# Fitting an antibody to the ribosomal silencing factor RsfS

This site on bacterial RsfS poses a mixed chemical problem. Aromatic and aliphatic side chains that favor burial lie among acidic loops and exposed backbone groups that need polar partners, and an antibody Fv must accommodate both.

Target sequence: MKNVKNTLNSKHMLSTISNLLSEHHAINITTIDVKQTTSFTDFMLICEGTSQRHIEALVDELIKSPLITVRNKSQNKCKDDLWMVVDCLDVVVHIMHKDARHHYQLEKLWEPI

Starting Fv: VH: EVQLVQSGPELKKPGASVKVSCKASGYTFTESTINWVRQAPGQGLEWMGWIDADTGKTTYADDFKGRFVFSLDTSVSTAYLQISSLKAEDTAVYYCERVSGRDNWGQGTLVTVSS VL: DIQVTQSPSSLSASVGDRVTITCITSTDVQFFLNWYQQKPGKVPKLLISGAIILVPGVPSRFSGSGSGTDFTLTISSLQPEDVATYYCLQLKLSGETFGQGTKVEIK

Co-folded model of the target and the binder:
């Protein structure tokens, strides 16, 4: 069982990440509490960017923020970035083009069987 | 519960045709794309292509352009794979799979082509 | 089509061993890579989504890493029930490609 302090820290991190993405115009931000479903992370955050360039900019903002810990900062840009995953430890962030989000339906991974 | 139930095994001669069905239940059929995947005996998985269940738009892998046709009947929530001019090398298990964050596979349909 | 090279083609290891399987794609696929497990006579089962995301219900000894062109599936402590063939799948929206598979056995 995670202690209360760690739970509060992950929820504050989620809020920080969500606010930053919203400020940079991420679309349809959805959060999923996965603490009861998996030990991999506490929250999944799924949002959309409008273009490859926008998705890359959102990733860059997460990586450069001094308030956010990112496990894999060495990740480089890709010209066909329709789905990027940023591992922020207790929050895993998915930034997708709308076409990728519709096709892959990542949210259904955490739906009840 | 999401289920994909495929039609039973088929035994065919070279030159014949076969139509494999994949009936979906437990979700809104038109919300997900259907993949088709082949596995020849003792071999690996091969992506054949997909069909968008909403629009009917198809995409085929290069090796499957021609004799392989995907189709739908949305009134019965069913996807189909039709293979024409069957060859011995078409002998394989054919899977349908729902494209979603939660992976759902049909049980597979063995198609055997022999003289 | 995007080429996917999976290695090794087979391996034999003891219970408790760390097992590493790799996939290399011919072009940058970002995080569009899944890992599947297929036990004999069974349908494939998704283990890792989006290169790094452990699917709910999959044991925590499984992990995925990498992005771009180089990807790794790791089993930290091999168990008897992990005997299976493992596949990676690149799944860009232009079309998908399976690796050729890695057969894992207990010696």
């Amino acid at each position: 069982m995670k202690n209360v302090k760690n739970t509060l820290n992950s929820k504050h991190m989620l809020s920080t990440i969500s606010n930053l993405l919203s400020e940079h115009h991420a679309i349809n931000i959805t959060t999923i509490d996965v603490k009861q479903t998996t030990s991999f992370t506490d929250f999944m955050l799924i949002c959309e960017g409008t273009s490859q360039r926008h998705i890359e900019a959102l990733v860059d903002e997460l990586i450069k923020s001094p308030l956010i810990t990112v496990r894999n900062k060495s990740q480089n840009k890709c010209k066909d970035d329709l789905w990027m995953v940023v591992d922020c430890l207790d929050v895993v962030v998915h930034i997708m083009h709308k076409d990728a989000r519709h096709h892959y339906q990542l949210e259904k991974l955490w739906e009840p069987i | 519960e999401v289920q994909l139930v495929q039609s039973g095994p088929e035994l065919k001669k070279p030159g014949a045709s076969v139509k494999v069905s994949c009936k979906a239940s437990g979700y809104t059929f038109t919300e997900s794309t259907i993949n088709w995947v082949r596995q020849a005996p003792g071999q690996g998985l091969e992506w054949m292509g997909w069909i968008d269940a909403d629009t009917g738009k198809t995409t085929y892998a290069d090796d499957f352009k021609g004799r392989f046709v995907f189709s739908l009947d949305t009134s019965v929530s069913t996807a189909y794979l039709q293979i024409s001019s069957l060859k011995a090398e078409d002998t394989a298990v054919y899977y349908c799979e729902r494209v979603s964050g939660r992976d759902n596979w049909g049980q597979g349909t063995l198609v055997t082509v022999s003289s | 089509d995007i080429q996917v090279t999976q290695s090794p083609s087979s391996l034999s290891a003891s219970v408790g061993d760390r097992v590493t399987i790799t996939c290399i794609t011919s072009t940058d696929v970002q995080f569009f890579l899944n890992w599947y497990q297929q036990k004999p006579g069974k349908v494939p089962k998704l283990l890792i989504s989006g290169a790094i995301i452990l699917v709910p219900g999959v044991p925590s000894r499984f992990s995925g890493s990498g992005s771009g062109t180089d990807f790794t599936l790791t089993i930290s402590s091999l168990q008897p029930e992990d005997v299976a063939t493992y596949y990676c799948l690149q799944l860009k929206l232009s079309g998908e490609t399976f690796g050729q598979g890695t057969k894992v056995e207990i010696k």

All structures are computed, and each gain or loss in binding is a model's estimate for the interface, not a measurement. Each variant is built on and compared with the template, the best design so far. Antibody residues are marked VH or VL and numbered sequentially along each chain; unmarked residues belong to RsfS.

## VH Glu31 to Asp, VH Ser32 to His, VL Phe32 to Lys

VH Glu31 pairs with Lys108, VH Ser32 hydrogen-bonds to Gln105, and VL Phe32 lies against Trp83 and Tyr104. What happens when all three change?

The variant is predicted to bind far more tightly and becomes the template. In a shifted pose, VL Lys32 forms a salt bridge with Asp81 and a hydrogen bond to the Trp83 backbone. VH Asp31 loses the Lys108 pairing, while VH His32 rests against Gln105 and Lys108. The lysine's polar partners plausibly help, though no change is isolated here.

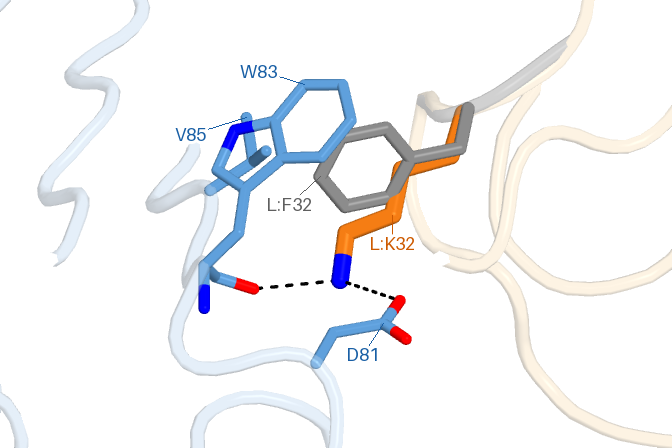
VL Phe32 to Lys near Asp81, Trp83 and Val85, with the old side chain gray, the new one orange and target residues blue. Here and below, any dashes link polar atoms that lie close in one sampled model; the text follows the consensus of the predictions, so the two can differ.

## VL Phe31 to His, VL Ile52 to Phe, VL Leu54 to Phe

VL Phe31 covers Phe40, Val85 and Asp87, VL Ile52 meets Thr38 and Phe40, and VL Leu54 bonds backbone to backbone with Thr37. Can this aromatic arrangement be rebuilt?

The result is a much poorer predicted binder. VL His31 only grazes Val85, VL Phe52 moves onto the vacated patch, and the backbone bonds to Thr37 and Thr38 disappear. The new rings may pull CDR-L2 out of register.

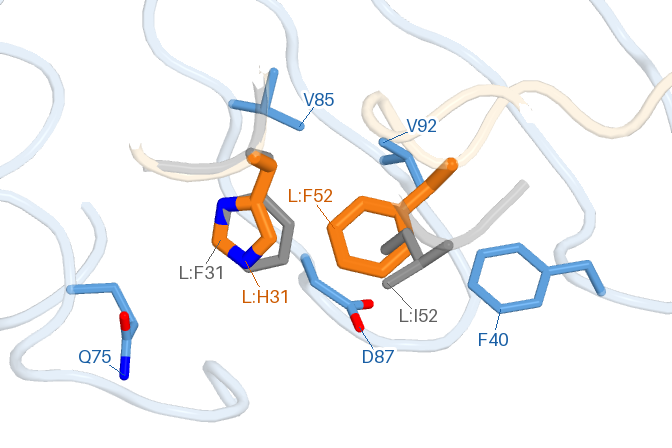
VL Ile52 to Phe and VL Phe31 to His near Phe40, Val85, Asp87 and Val92.

## VH Asp103 to Leu

Does replacing this CDR-H3 aspartate matter when it has no lasting contact with RsfS?

The variant outperforms the template in silico and replaces it. The leucine makes no lasting contact either, while a backbone hydrogen bond to Tyr104 passes from VL Leu91 to VL Lys92. The contacts leave the gain unexplained; an effect on loop shape or charge is possible.

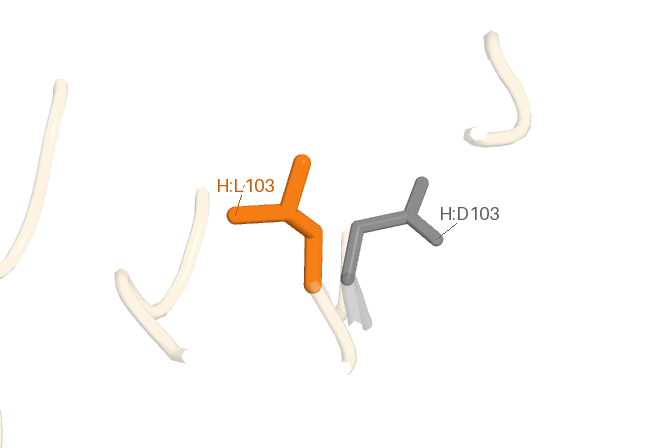
VH Asp103 to Leu, with no target residue close enough to draw.

## VH Gly101 to Tyr, VL Lys32 to Arg, VL Lys92 to Ile

VH Gly101 bonds to the backbone of Tyr104 and Gln105, while VL Lys32 and VL Lys92 pair with Asp81 and Asp80, respectively. How do these substitutes fare?

Binding is predicted to be much weaker. VH Tyr101 reaches Lys108 and Leu109 but loses both backbone bonds. Both salt bridges also go, although VL Arg32 keeps the charge. Any of these losses could contribute.

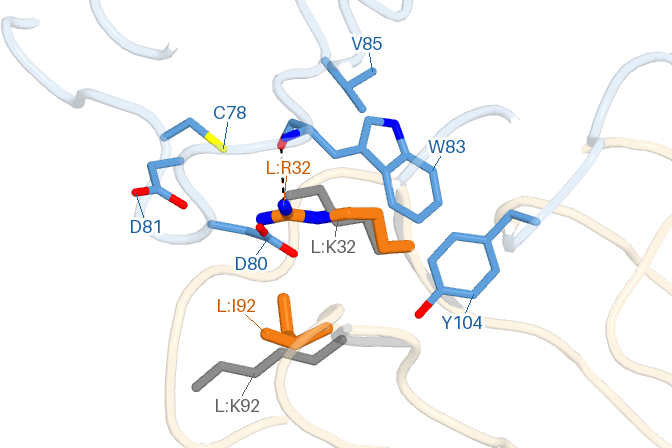
VL Lys32 to Arg and VL Lys92 to Ile near Asp80, Asp81, Trp83 and Tyr104.

## VL Ile52 to Thr

This isoleucine touches Phe40 and bonds through its backbone to Thr38. Will a smaller, polar branched residue serve?

It scores below the template, although threonine keeps both contacts. Presumably it offers less nonpolar surface to the Phe40 ring.

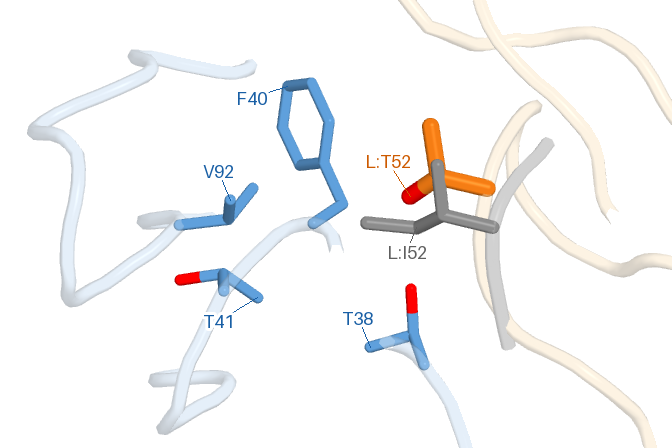
VL Ile52 to Thr near Thr38, Phe40, Thr41 and Val92.

## VH Gly101 to Ser, VL Ile52 to Tyr, VL Ser94 to Asn

VH Gly101 holds the Tyr104 and Gln105 backbone, VL Ile52 meets Thr38 and Phe40, and VL Ser94 brushes Asp80. What does enlarging all three do?

This variant is expected to be a far weaker binder. VL Tyr52 adds contacts with Thr41 and Val92, and VL Asn94 has no steady partner. VH Ser101 touches Lys108 but forfeits the backbone bonds, making it a likely culprit.

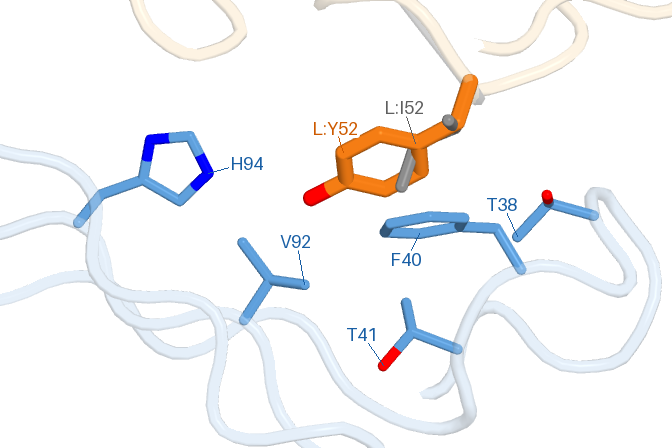
VL Ile52 to Tyr near Thr38, Phe40, Thr41, Val92 and His94.

## VL Gln30 to Val

The glutamine lies against Gln75 and Val85 and hydrogen-bonds to the Val85 backbone. Is its amide needed?

Predicted binding is about the same, and the template stays. Valine keeps both neighbors without the bond, and VL Glu96 gains one to Tyr104. The amide's bond appears dispensable or readily offset.

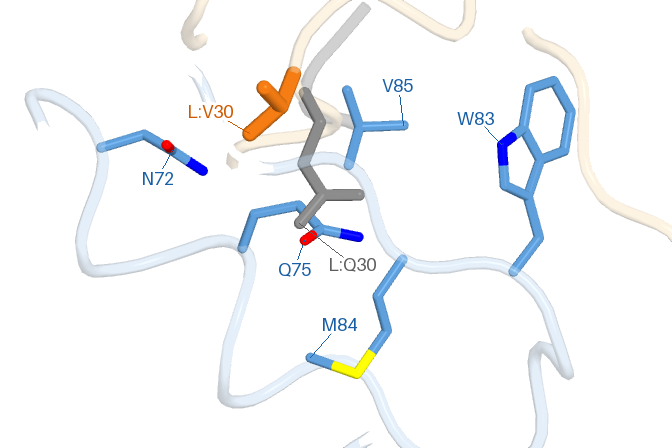
VL Gln30 to Val near Gln75, Met84 and Val85.

## VH Ser100 to Tyr, VL Phe31 to Tyr, VL Ile53 to Asn

VH Ser100 skims Tyr104, Gln105 and Lys108; VL Phe31 covers Phe40, Val85 and Asp87; VL Ile53 meets Val34 and Trp110. How do two tyrosines and an amide compare?

Together they underperform in silico. VH Tyr100 settles against Gln105 and Lys108. VL Tyr31 bonds to Asp87 but leaves Phe40, and VL Asn53 trades its nonpolar neighbors for a bond to Thr37. The new hydrogen bonds may not repay the lost hydrophobic contact.

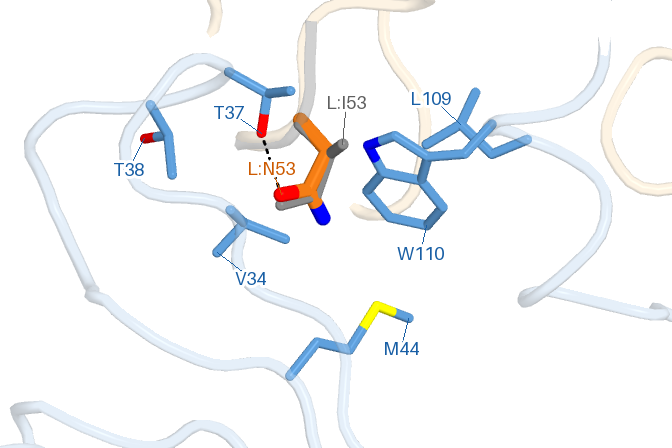
VL Ile53 to Asn near Val34, Thr37 and Trp110.

## VH His32 to Ser

The histidine rests against Lys108. What follows from restoring the original serine?

The variant scores level with the template, which is kept. Serine makes no steady contact, and VH Arg98 sits near the like-charged Lys108. The histidine therefore seems unlikely to explain the first variant's gain.

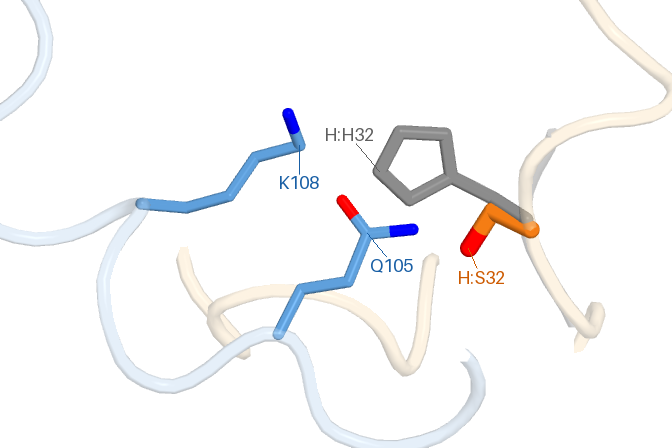
VH His32 to Ser near Gln105 and Lys108.

## VL Ser94 to Lys

This serine has only a glancing contact with Asp80. Can a positive charge make more of it?

The prediction hardly moves, so the template stands. Lysine also merely brushes Asp80, forming no salt bridge. Proximity to an acid is apparently insufficient without suitable geometry.

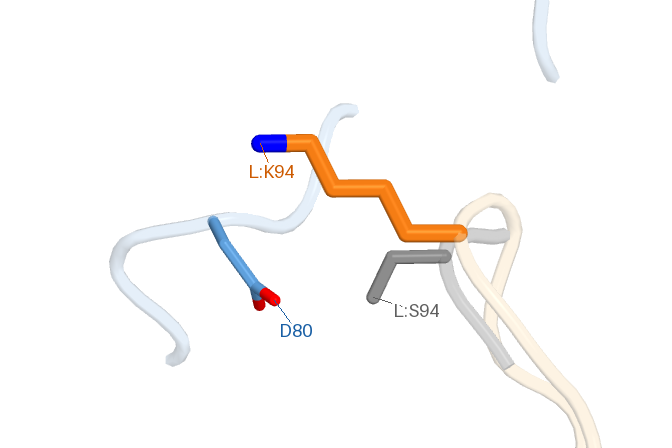
VL Ser94 to Lys near Asp80.

## VH Thr33 to Ile, VH Ser100 to Gln, VL Lys32 to Phe

VH Thr33 touches His103, VH Ser100 skims Tyr104, Gln105 and Lys108, and VL Lys32 engages Asp81, Trp83 and Val85. What comes of restoring the phenylalanine alongside two larger VH residues?

The variant scores far below the template. VH Ile33 still touches His103, and VH Gln100 bonds to the His102 and His103 backbone. VL Phe32 returns to Trp83 and Tyr104 without the lysine's salt bridge or hydrogen bond. That fits an important role for lysine, although the VH changes may share responsibility.

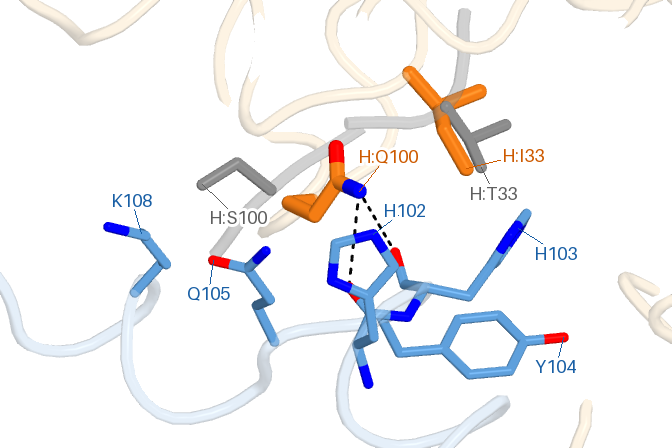
VH Ser100 to Gln and VH Thr33 to Ile near His102, His103, Tyr104 and Gln105.

## VH Ile34 to Met, VL Phe31 to Arg, VL Gly95 to Pro

Of these, only VL Phe31 steadily contacts RsfS, at Phe40, Val85 and Asp87. How does a charge there fare with the other two changes?

Much weaker binding is predicted. VL Arg31 pairs with Asp87 but approaches Arg71 and abandons the nonpolar patch. The pose shifts, and CDR-L3 loses its backbone bonds to Tyr104. Neither methionine nor proline contacts RsfS steadily, though proline could distort that loop.

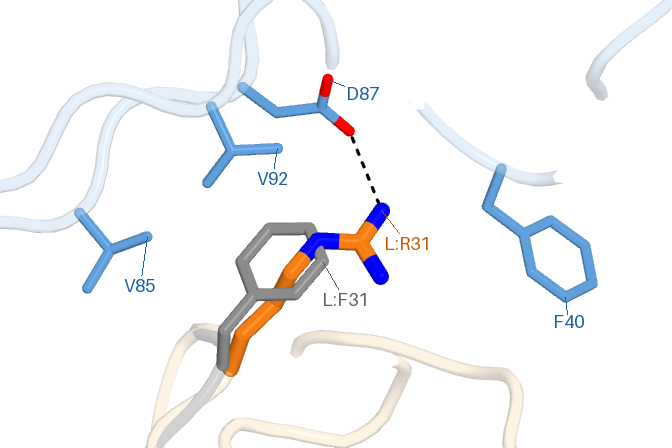
VL Phe31 to Arg near Phe40, Val85, Asp87 and Val92.

## VH Asp31 to Glu, VH Lys57 to Glu, VL Glu96 to Asp

VH Asp31 bonds through its backbone to Gln105, VH Lys57 has no steady partner, and VL Glu96 grazes His103 and Tyr104. Do these charged side chains matter?

The variant is an equally good predicted binder, and the template is retained. VH Glu31 keeps the backbone bond, and the other two make no lasting contact. With both VH reversions looking neutral, VL Lys32 is the likeliest source of the first gain.

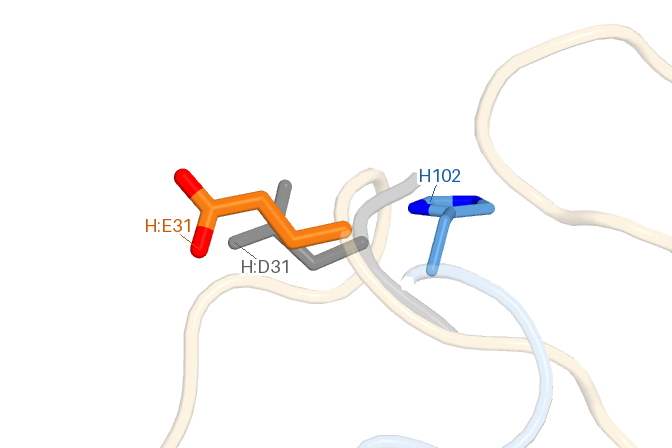
VH Asp31 to Glu near His102.

## VH Thr33 to Lys

Threonine sits against His103. How does a long, charged side chain fare there?

It is expected to be a much weaker binder, despite a new hydrogen bond to His103. Across the interface, VL Gln30 leaves Val85 and VL Phe31 leaves Phe40. The added bulk or charge may disturb how the whole Fv sits.

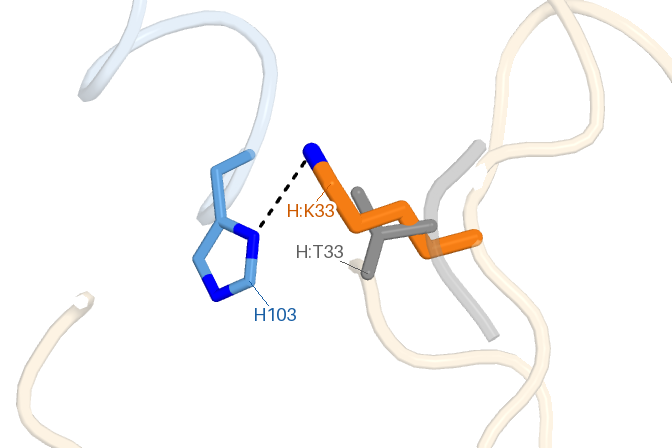
VH Thr33 to Lys near His103.

## VH Gly101 to Ser, VL Leu54 to Asn, VL Leu91 to Asn

VH Gly101 bonds to Tyr104 and Gln105, VL Leu54 to Thr37, and VL Leu91 lies against Trp83 and Tyr104. Can small polar residues fill these roles?

The variant underperforms in silico. VH Ser101 keeps only the Tyr104 bond, while VL Asn54 preserves the Thr37 contacts. VL Asn91 swaps aromatic packing for a backbone bond to Tyr104. The lost Gln105 bond and lost packing are both plausible causes.

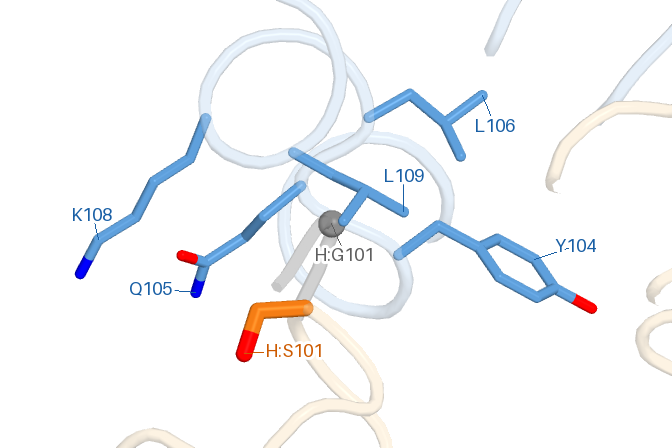
VH Gly101 to Ser near Tyr104, Gln105 and Lys108.

## VH His32 to Thr, VL Ile52 to Lys, VL Leu93 to Met

VH His32 touches Lys108, VL Ile52 meets Thr38 and Phe40, and VL Leu93 contacts Asp81 and His103 while bonding to Tyr104. What does this combination do?

It scores far below the template. VH Thr32 only skims His102 and Gln105. VL Met93 spreads toward Asp99 and Ala100, losing the Tyr104 bond. VL Lys52 keeps its contacts but puts charge beside Phe40, which may be costly.

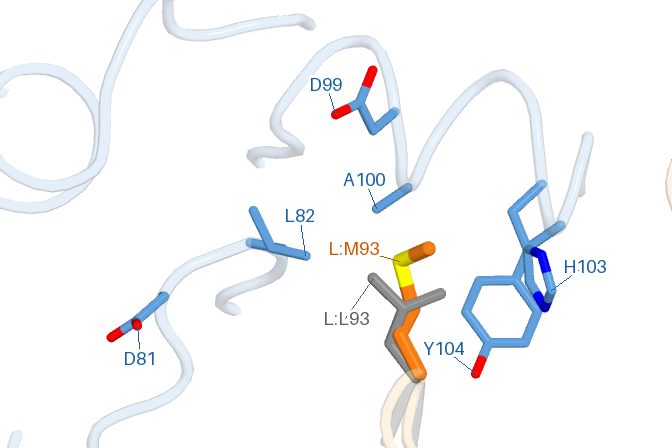
VL Leu93 to Met near Asp99, Ala100, His103 and Tyr104.

## VH Gly101 to Leu

Glycine bonds to the backbone of Tyr104 and Gln105. What does a hydrophobic side chain do here on its own?

The variant is predicted to bind more weakly. Leucine reaches Leu109 but loses both bonds. Every replacement tried here loses at least one, suggesting that a side chain obstructs the close backbone approach.

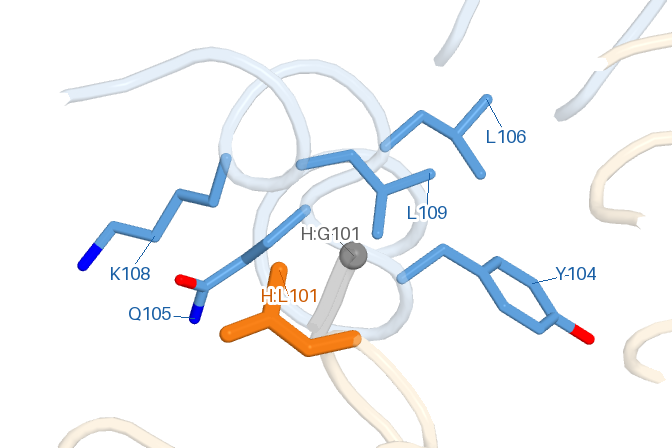
VH Gly101 to Leu near Tyr104, Gln105 and Leu109.

## VL Ile52 to Tyr, VL Ile53 to Val, VL Leu93 to Pro

VL Ile52 meets Thr38 and Phe40, VL Ile53 touches Val34 and Trp110, and VL Leu93 contacts Asp81, His103 and Tyr104. How does reshaping both loops turn out?

Predicted binding is essentially unchanged, and the template remains. VL Tyr52 adds Thr41, Val92 and a hydrogen bond to His94, while VL Val53 keeps only Trp110. VL Pro93 moves to Leu82 and Trp83, and VL Leu91 gains a backbone bond to Tyr104. Gains and losses may cancel, but tyrosine is evidently tolerable in this setting.

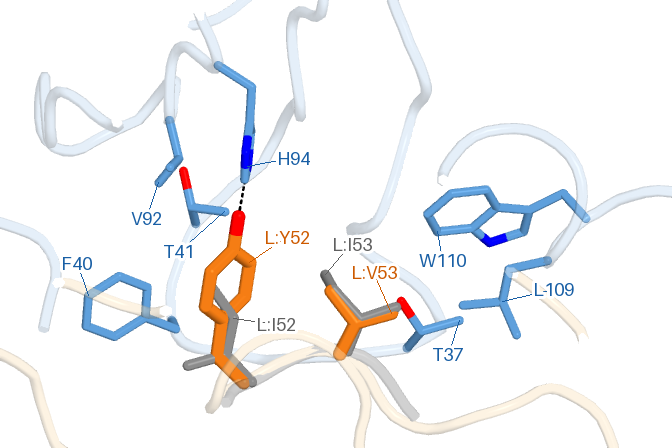
VL Ile52 to Tyr and VL Ile53 to Val near Phe40, Val92, His94 and Trp110.

## What RsfS wants from a binder

The best design carries VH Glu31 to Asp, VH Ser32 to His, VH Asp103 to Leu and VL Phe32 to Lys. Its interface is confidently modelled, and it is predicted to bind far more tightly than the starting Fv.

Final Fv: VH: EVQLVQSGPELKKPGASVKVSCKASGYTFTDHTINWVRQAPGQGLEWMGWIDADTGKTTYADDFKGRFVFSLDTSVSTAYLQISSLKAEDTAVYYCERVSGRLNWGQGTLVTVSS VL: DIQVTQSPSSLSASVGDRVTITCITSTDVQFKLNWYQQKPGKVPKLLISGAIILVPGVPSRFSGSGSGTDFTLTISSLQPEDVATYYCLQLKLSGETFGQGTKVEIK

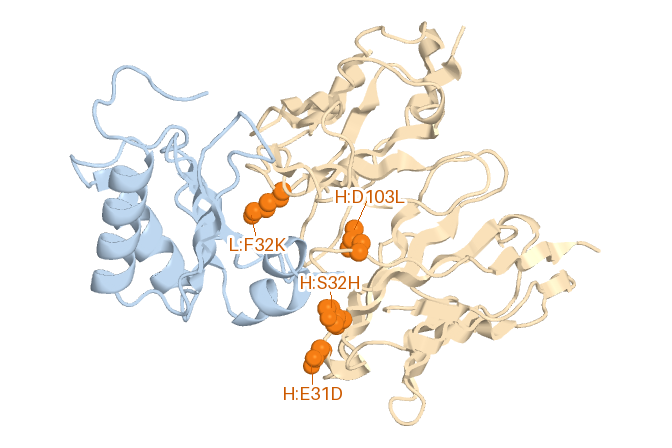
The final complex, with RsfS pale blue, the Fv pale orange and side chains that differ from the start as orange spheres.

Along the target stretch from His103 to Gln105, the predictions favor a close fit: glycine at VH 101 for backbone bonding and compact threonine at VH 33. Just off the interface, leucine is preferred to aspartate at VH 103.

At the acidic loop, they favor lysines at VL 32 and VL 92, paired with Asp81 and Asp80. For nonpolar surfaces, they favor phenylalanine at VL 31 over Phe40 and Val85, isoleucine or possibly tyrosine at VL 52 beside Phe40, and aliphatic residues at VL 53 and VL 91 against Trp110 and Trp83. Of these VL positions, only 52 is tested alone, so the other preferences are less certain.

VH 31, VH 32, VL 30 and VL 94 appear tolerant. The predictions argue against a side chain at VH 101, lysine at VH 33, and trading hydrophobic cover around Phe40 for an extra hydrogen bond or salt bridge.